# Side-chain replacements in a minibinder against nucleoside-triphosphatase DRN29_00630

The binder covered a surface of nucleoside-triphosphatase DRN29_00630 with two distinct parts. One was a patch of strands and loops rich in arginine and lysine. The other was formed by loops bearing proline, methionine, leucine and alanine, beside a helical lysine.

Target sequence: MHIKNILLTGKPGCGKTTLIKQIIEELGLDAGGFYTLEIRREGKREGFKIITLDGKEGLLAHVNIRSPYRVSKYGVDIKNLEEIGVKSILDALEKNKVIVIDEIGKMELFSEQFRNAVLAALDSQSKVLATIMLAANPFADEIKKRQDVKLFYLTPENRKKVKEEIKAIFQQSL

Starting 65-residue minibinder: NPSPEFLAKLRKLRELLEQLKQAKSQEERNRIAGQVDDVIDEIKPDPNKSPALGIIDEAKVEMEQ

Predicted complex (target, then binder):
Amino acid sequence: MHIKNILLTGKPGCGKTTLIKQIIEELGLDAGGFYTLEIRREGKREGFKIITLDGKEGLLAHVNIRSPYRVSKYGVDIKNLEEIGVKSILDALEKNKVIVIDEIGKMELFSEQFRNAVLAALDSQSKVLATIMLAANPFADEIKKRQDVKLFYLTPENRKKVKEEIKAIFQQSL
Amino acid sequence: NPSPEFLAKLRKLRELLEQLKQAKSQEERNRIAGQVDDVIDEIKPDPNKSPALGIIDEAKVEMEQ
């Protein structure tokens, strides 16, 4: 069976998002979906935003958001996650693009629509390149156990090897 | 030699990490995790960062719980 679902995990801040961007660029992948960026003001992290691969942006979480969905000091904007992030996954799926999901993580997993979009992407014919939280979580743990998923634990020491392995996997099926 | 201010921030981070491990509610975890985030942002790079890297990494992993 040929693996099409690649997931990166690792300690927070270990460079998972950067690695995904590099792979997309170096292979010239026709990709959709989204990744996240920190929002900082004067060196202080104040939140996170979603950026879709086709250039749409929206707030994911922020210190100024009042929401029952909270992680640390940040309120999570579930509506933006669904209208921008989830929509980007479903659009990429419909167009048979490589689907980027960054991240299958604590904030995003508040959304049932997000969880369902992740499963649809993994179950599809589309290649998936995603990051996933390191800590235990029932939904994330079931994804990590899937027989059709290849999970990489990213470190500074193995970064180059992991990148070349992922590129080789995707080039076999391109 | 690390500055007194840097060492104080590492001590504060360790105290907060222990509180985070002991927290009994999600509301309490979020409040403590916010303080952990603030202290991590205040820690400046140190050329010999081995002790700071370990505790910072531990705190980031614990906040994901």

The binder's second helix lay along the basic patch, while its third helix and C-terminus met the other loops. Nothing was measured: all structures and effects on binding were computed. Each trial was built on, and compared with, the best design so far, termed the incumbent.

## 1. D38T+D41E+Q65V

Introduced into the starting design, D38T+D41E+Q65V was predicted to impair binding severely. In the second helix, Asp38 had formed salt bridges with target Lys44 and Lys73, and Asp41 with target Arg40. The terminal Gln65 had hydrogen-bonded through its backbone to target Lys106. The variant could not be placed reliably, but threonine lacks the charge for salt bridges, which may have contributed.

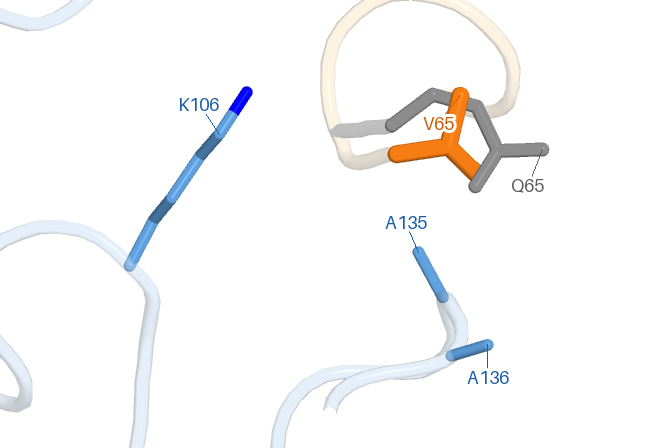
Q65V overlaid on the earlier pose near target Lys106, Ala135 and Ala136, with the old side chain gray, the new one orange and target residues blue. The close-ups each come from a single predicted structure, whose polar contacts are dashed; a bond that most other predictions lack is treated as absent in the text.

## 2. N30I+V61P+E64N

The N30I+V61P+E64N variant showed far poorer predicted binding. Asn30, in the second helix, had hydrogen-bonded to the backbone of target Arg70 and Ser72, which an isoleucine side chain cannot do. In the third helix, Glu64 had rested against target Pro12 and Met133, whereas Val61 only grazed the target. No dependable pose emerged, and proline may also have distorted that helix.

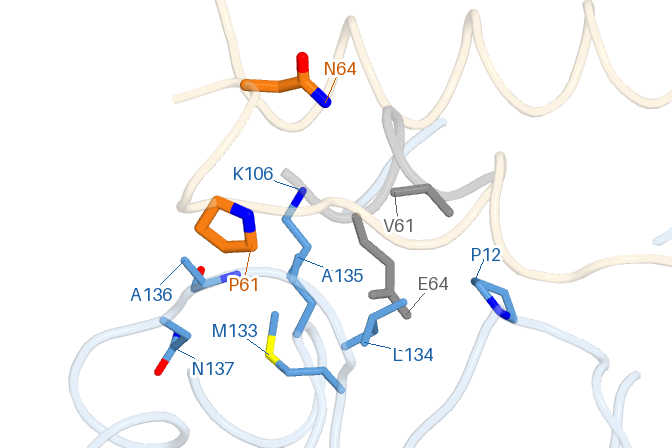
E64N and V61P overlaid on the earlier pose near target Pro12, Met133 and Leu134.

## 3. A33V+D37S+D38I

In the modelled complex, A33V+D37S+D38I bound much less favorably than the incumbent. Ala33 had sat against target Ser72, while Asp37 hydrogen-bonded to that serine and paired with target Arg45. The new arrangement was uncertain, but losing the acids at both 37 and 38 plausibly weakened attraction to the basic patch.

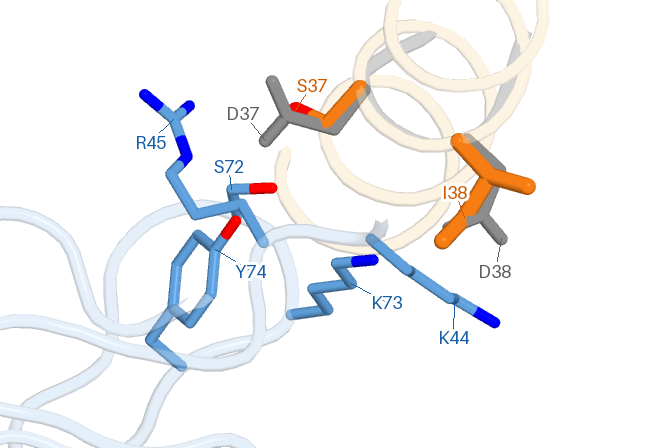
D38I and D37S overlaid on the earlier pose near target Lys44, Arg45, Ser72 and Lys73.

## 4. D41S+D57E+E64D

The predicted effect of D41S+D57E+E64D was much weaker binding. Ser41 touched target Lys44 but lost the aspartate's salt bridge to target Arg40 and hydrogen bond to the Arg45 backbone. Glu57, in the third helix, preserved a salt bridge with target Lys11. The shorter Asp64 made a backbone hydrogen bond to target Lys106 but gave up Pro12, Met133, Leu134 and Ala135. New contacts from Asp37 to target Lys73 and Tyr74 apparently did not compensate.

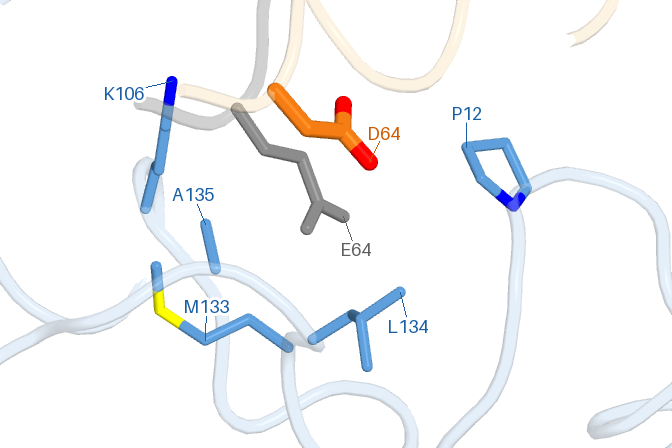
E64D near target Pro12, Lys106, Met133, Leu134 and Ala135.

## 5. G34D+D38E+E64M

G34D+D38E+E64M rendered the binder far less sticky in the prediction. The backbone of Gly34 had hydrogen-bonded to target Ser72, and aspartate may have crowded this close approach. Methionine could not repeat the hydrogen bonds from Glu64 to the backbone of target Leu134 and Ala135. No trustworthy pose resulted, although position 38 stayed acidic.

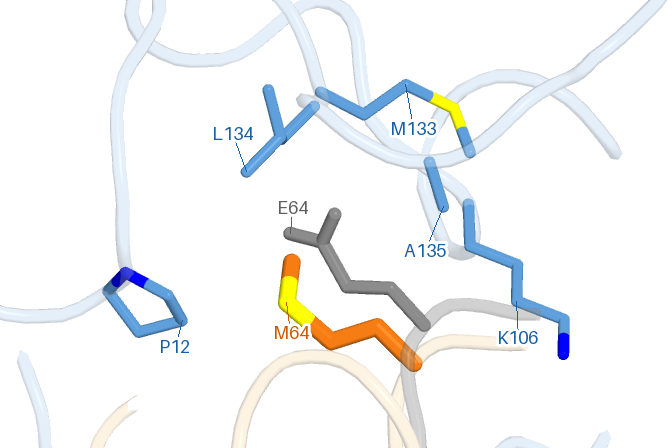
E64M near target Pro12, Met133, Leu134 and Ala135.

## 6. D41L+E64D+Q65M

D41L+E64D+Q65M seemed strongly unfavorable to predicted binding. Leucine removed the charge facing target Arg40, and aspartate shortened the reach toward target Met133. Gln65 had bonded through its backbone, which methionine retains, so the other replacements were likelier causes, although the pose was unresolved.

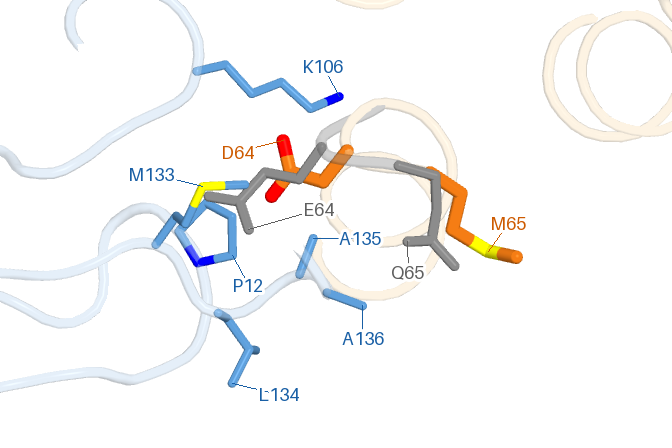
E64D and Q65M near target Lys106, Met133, Ala135 and Ala136.

## 7. A33E+K60A+E64D

Swapped into the incumbent, A33E+K60A+E64D sharply impaired modelled binding. Glutamate put a larger, charged group where Ala33 had met target Ser72. Lys60 and Glu64 had both lain against target Pro12 from the third helix, so shortening them may have uncovered its ring. The model settled on no credible pose.

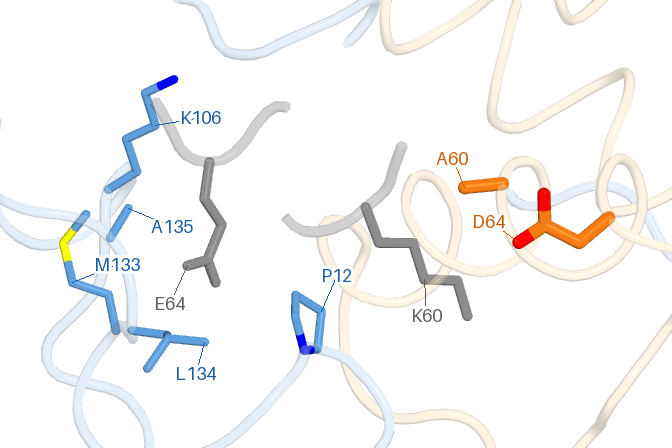
E64D and K60A overlaid on the earlier pose near target Pro12 and Met133.

## 8. G34D+D37N+E64I

The G34D+D37N+E64I variant showed much poorer computed binding, and its placement was uncertain. Asparagine kept the size of Asp37 without the charge that paired with target Arg45, and the new acid at 34 did not rescue the design. Isoleucine at 64 offered hydrocarbon to target Met133 but no hydrogen-bonding group.

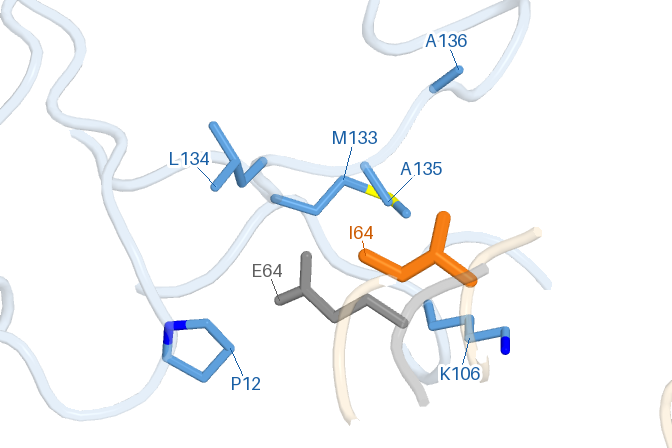
E64I overlaid on the earlier pose near target Pro12, Met133, Leu134 and Ala135.

## 9. K49R+V61I+M63I

In the modelled complex, K49R+V61I+M63I bound more favorably than the incumbent, and all three replacements were carried forward. Where Val61 had only brushed the target, Ile61 nestled against its Pro12, Leu134 and Ala135. Position 63 kept its backbone hydrogen bond to target Lys106, and loop position 49 made no lasting contact before or after.

The extra methylene at 61 probably filled a nonpolar space, although it was not tested alone. The gain came despite the loss of hydrogen bonds from Glu64 to target Leu134 and Ala135, and from Asn30 to target Arg70. Gln65 now rested on target Ala135.

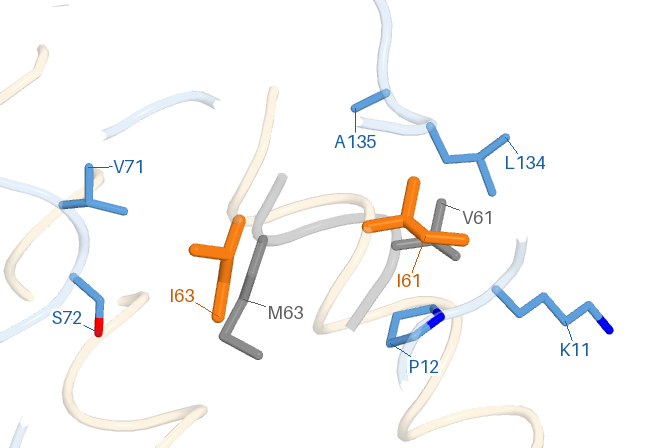
V61I and M63I with target Lys11, Pro12, Leu134 and Ala135.

## 10. G34P+D57H+Q65N

The computed effect of G34P+D57H+Q65N on the new incumbent was weaker binding. Pro34 touched target Ser72 and Lys73 but, lacking an amide hydrogen, lost the backbone bond to that serine. His57 met target Pro12, and Asn65 exchanged contact with target Ala135 for hydrogen bonds to Lys106 and Ala136. Asn30 lost its bond to target Ser72 and Asp41 its bridge to target Arg40, suggesting that proline had unsettled the second helix.

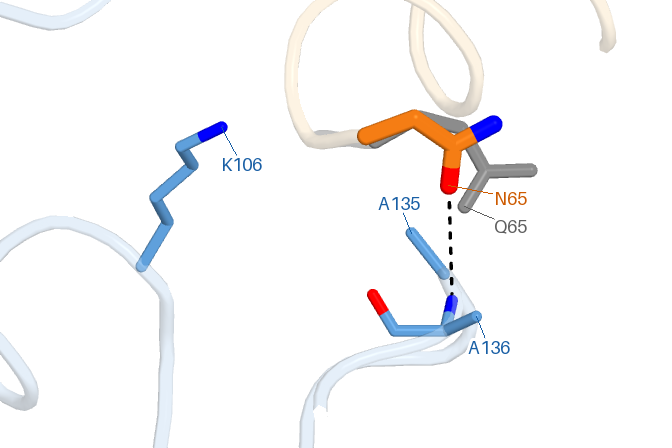
Q65N near target Lys106, Ala135 and Ala136.

## 11. N30K+D41Y+Q65I

N30K+D41Y+Q65I was predicted to make the binder much less sticky, and no reliable pose was found. Lysine brought positive charge to the position beside target Arg70, while tyrosine removed the acid paired with target Arg40. Both ran against the charge of the patch, which isoleucine near target Ala135 presumably could not offset.

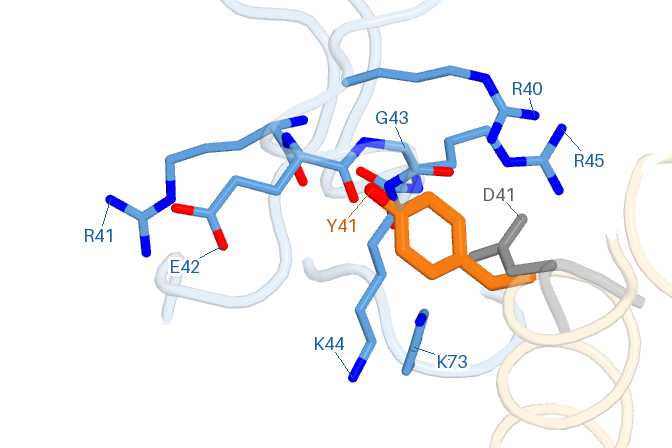
D41Y overlaid on the earlier pose near target Arg40, Lys44, Arg45 and Lys73.

## 12. D41I+K60N+E64R

D41I+K60N+E64R appeared highly unfavorable to modelled binding. Isoleucine could supply neither the salt bridge to target Arg40 nor the hydrogen bond to the Arg45 backbone. Asparagine offered target Pro12 less hydrocarbon than lysine had, and arginine reversed the charge beside target Met133. The resulting contacts could not be established.

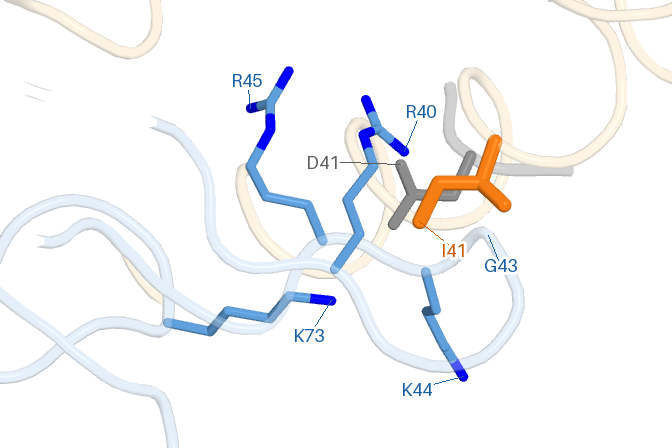
D41I near target Arg40, Lys44, Arg45 and Lys73.

## 13. D38A+K60Y+E64D

Placed in the incumbent, D38A+K60Y+E64D greatly impaired predicted binding and left the pose in doubt. Alanine removed the acid paired with target Lys73, and position 64 was again shortened near target Met133. Tyrosine can stack on proline, but any such benefit at target Pro12 was not apparent.

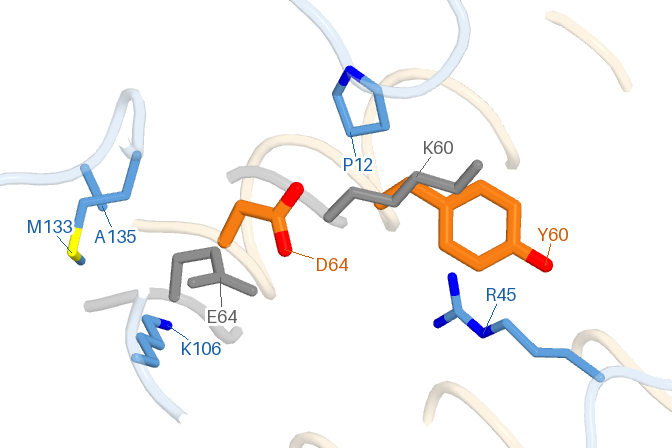
E64D and K60Y with target Pro12, Lys106 and Met133.

## 14. Q26K+D41E+E64D

The Q26K+D41E+E64D variant showed far poorer predicted binding. Gln26, in the second helix, had skimmed target Lys106, whereas Lys26 made no stable contact. Glu41 retained the bridge to target Arg40 but lost contact with Lys44 and the Arg45 backbone, and Asp64 scarcely reached target Met133. Since both acids kept their charge, side-chain length probably mattered, although the added lysine may have shared the blame.

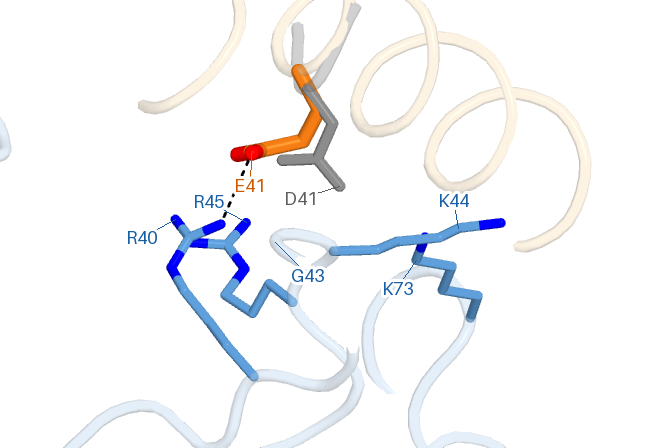
D41E near target Arg40, Lys44 and Arg45.

## 15. A33K+D37S+K60M

In the model, A33K+D37S+K60M bound far less favorably than the incumbent, with no well-defined pose. Lysine added bulk and positive charge beside target Ser72, while serine removed the partner of target Arg45. These changes may have masked any ability of methionine to cover target Pro12.

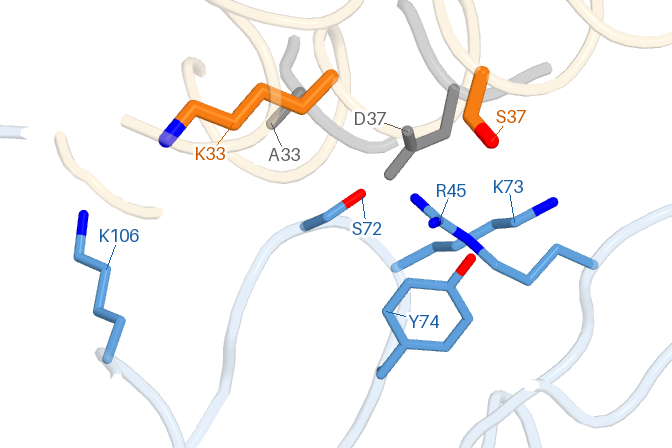
D37S and A33K near target Arg45, Ser72 and Lys73.

## 16. D37N+K60H+E64R

The predicted effect of D37N+K60H+E64R was much weaker binding. Asparagine might still hydrogen-bond to target Ser72 but could not form a salt bridge with Arg45. The side chains meeting target Pro12 and Met133 changed as well, and with the pose uncertain the causes could not be separated.

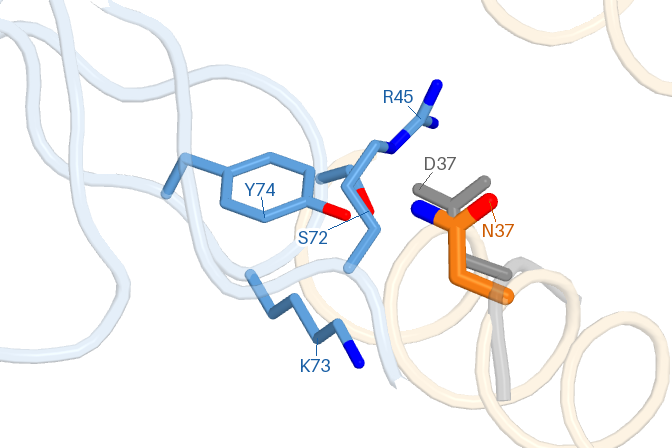
D37N overlaid on the earlier pose near target Arg45 and Ser72.

## 17. N30K+A33V+D37N

N30K+A33V+D37N left the binder far less sticky in the model. All three original residues had engaged target Ser72, and the replacements added bulk at 30 and 33 while making the helix more positive. No convincing pose remained although the third helix was unchanged, suggesting that it could not anchor the binder alone.

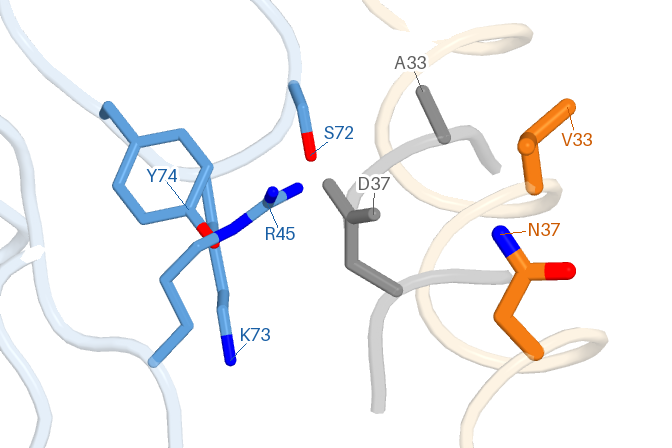
D37N and A33V overlaid on the earlier pose near target Arg45, Ser72 and Lys73.

## 18. D37H+D41E+K60D

D37H+D41E+K60D seemed very unfavorable to computed binding, and the binder could not be located with confidence. Histidine removed the acid facing target Arg45, glutamate lengthened the one facing target Arg40, and aspartate offered little nonpolar surface to target Pro12. Unlike the original pair, these residues at 37 and 41 may have fitted the patch poorly.

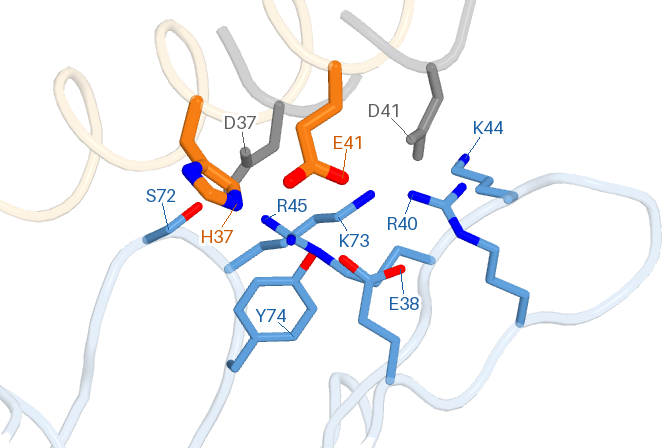
D37H and D41E overlaid on the earlier pose near target Arg40, Arg45 and Ser72.

## 19. Q26E+G34A+K44E

Swapped into the incumbent, Q26E+G34A+K44E boosted predicted binding, and all three replacements were kept. The binder's Lys44, in the second helix, had lain near the like charge of target Arg40, and Glu44 turned this into a salt bridge. Ala34 preserved the backbone bond to target Ser72 and added contact with Lys73. Glu26 only grazed target Arg70 and Lys106, while Asn30 regained its hydrogen bond to the Arg70 backbone. Better charge matching and a small, helix-favoring methyl group plausibly helped, but their shares were not isolated.

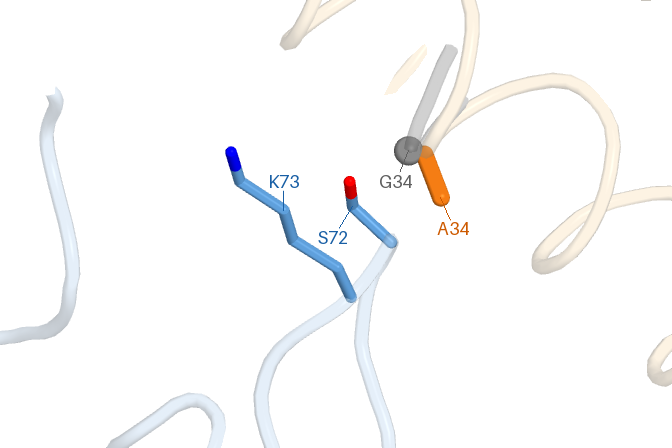
G34A near target Ser72 and Lys73.

## The final design and what the target favored

The best design overall combined Q26E+G34A+K44E with K49R+V61I+M63I. It was predicted to bind better than the starting design, with a confidently modelled interface.

Final sequence: NPSPEFLAKLRKLRELLEQLKQAKSEEERNRIAAQVDDVIDEIEPDPNRSPALGIIDEAKIEIEQ

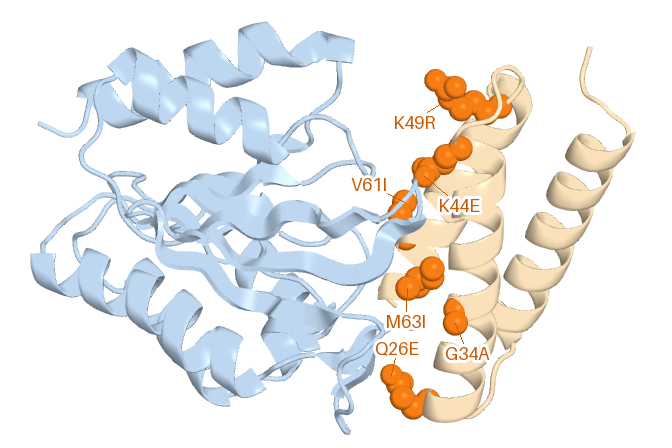
The whole final complex, with the target pale blue, the binder pale orange and side chains differing from the start as orange spheres.

Because replacements always came in groups, preferences at single positions remained inferences. On the basic patch, the predictions favored acids: Asp37 facing target Arg45, Asp38 facing Lys73, Asp41 between Arg40 and Lys73, and Glu44 facing Arg40. Around target Ser72, they favored the hydrogen-bonding Asn30 and small alanines at 33 and 34. On the other loops, they favored nonpolar Ile61 against target Pro12, Leu134 and Ala135, flanked by the long side chains of Lys60 on Pro12 and Glu64 on Met133.

The predictions argued against neutralizing or lengthening the interface aspartates, adding lysine toward the basic patch, enlarging Ala33, or placing proline in the contacting helices. Every variant that replaced Glu64 also fared far worse, even with aspartate. Overall, the predictions favored keeping the existing polar contacts, adding negative charge beside them, and improving the fit with modest nonpolar enlargements.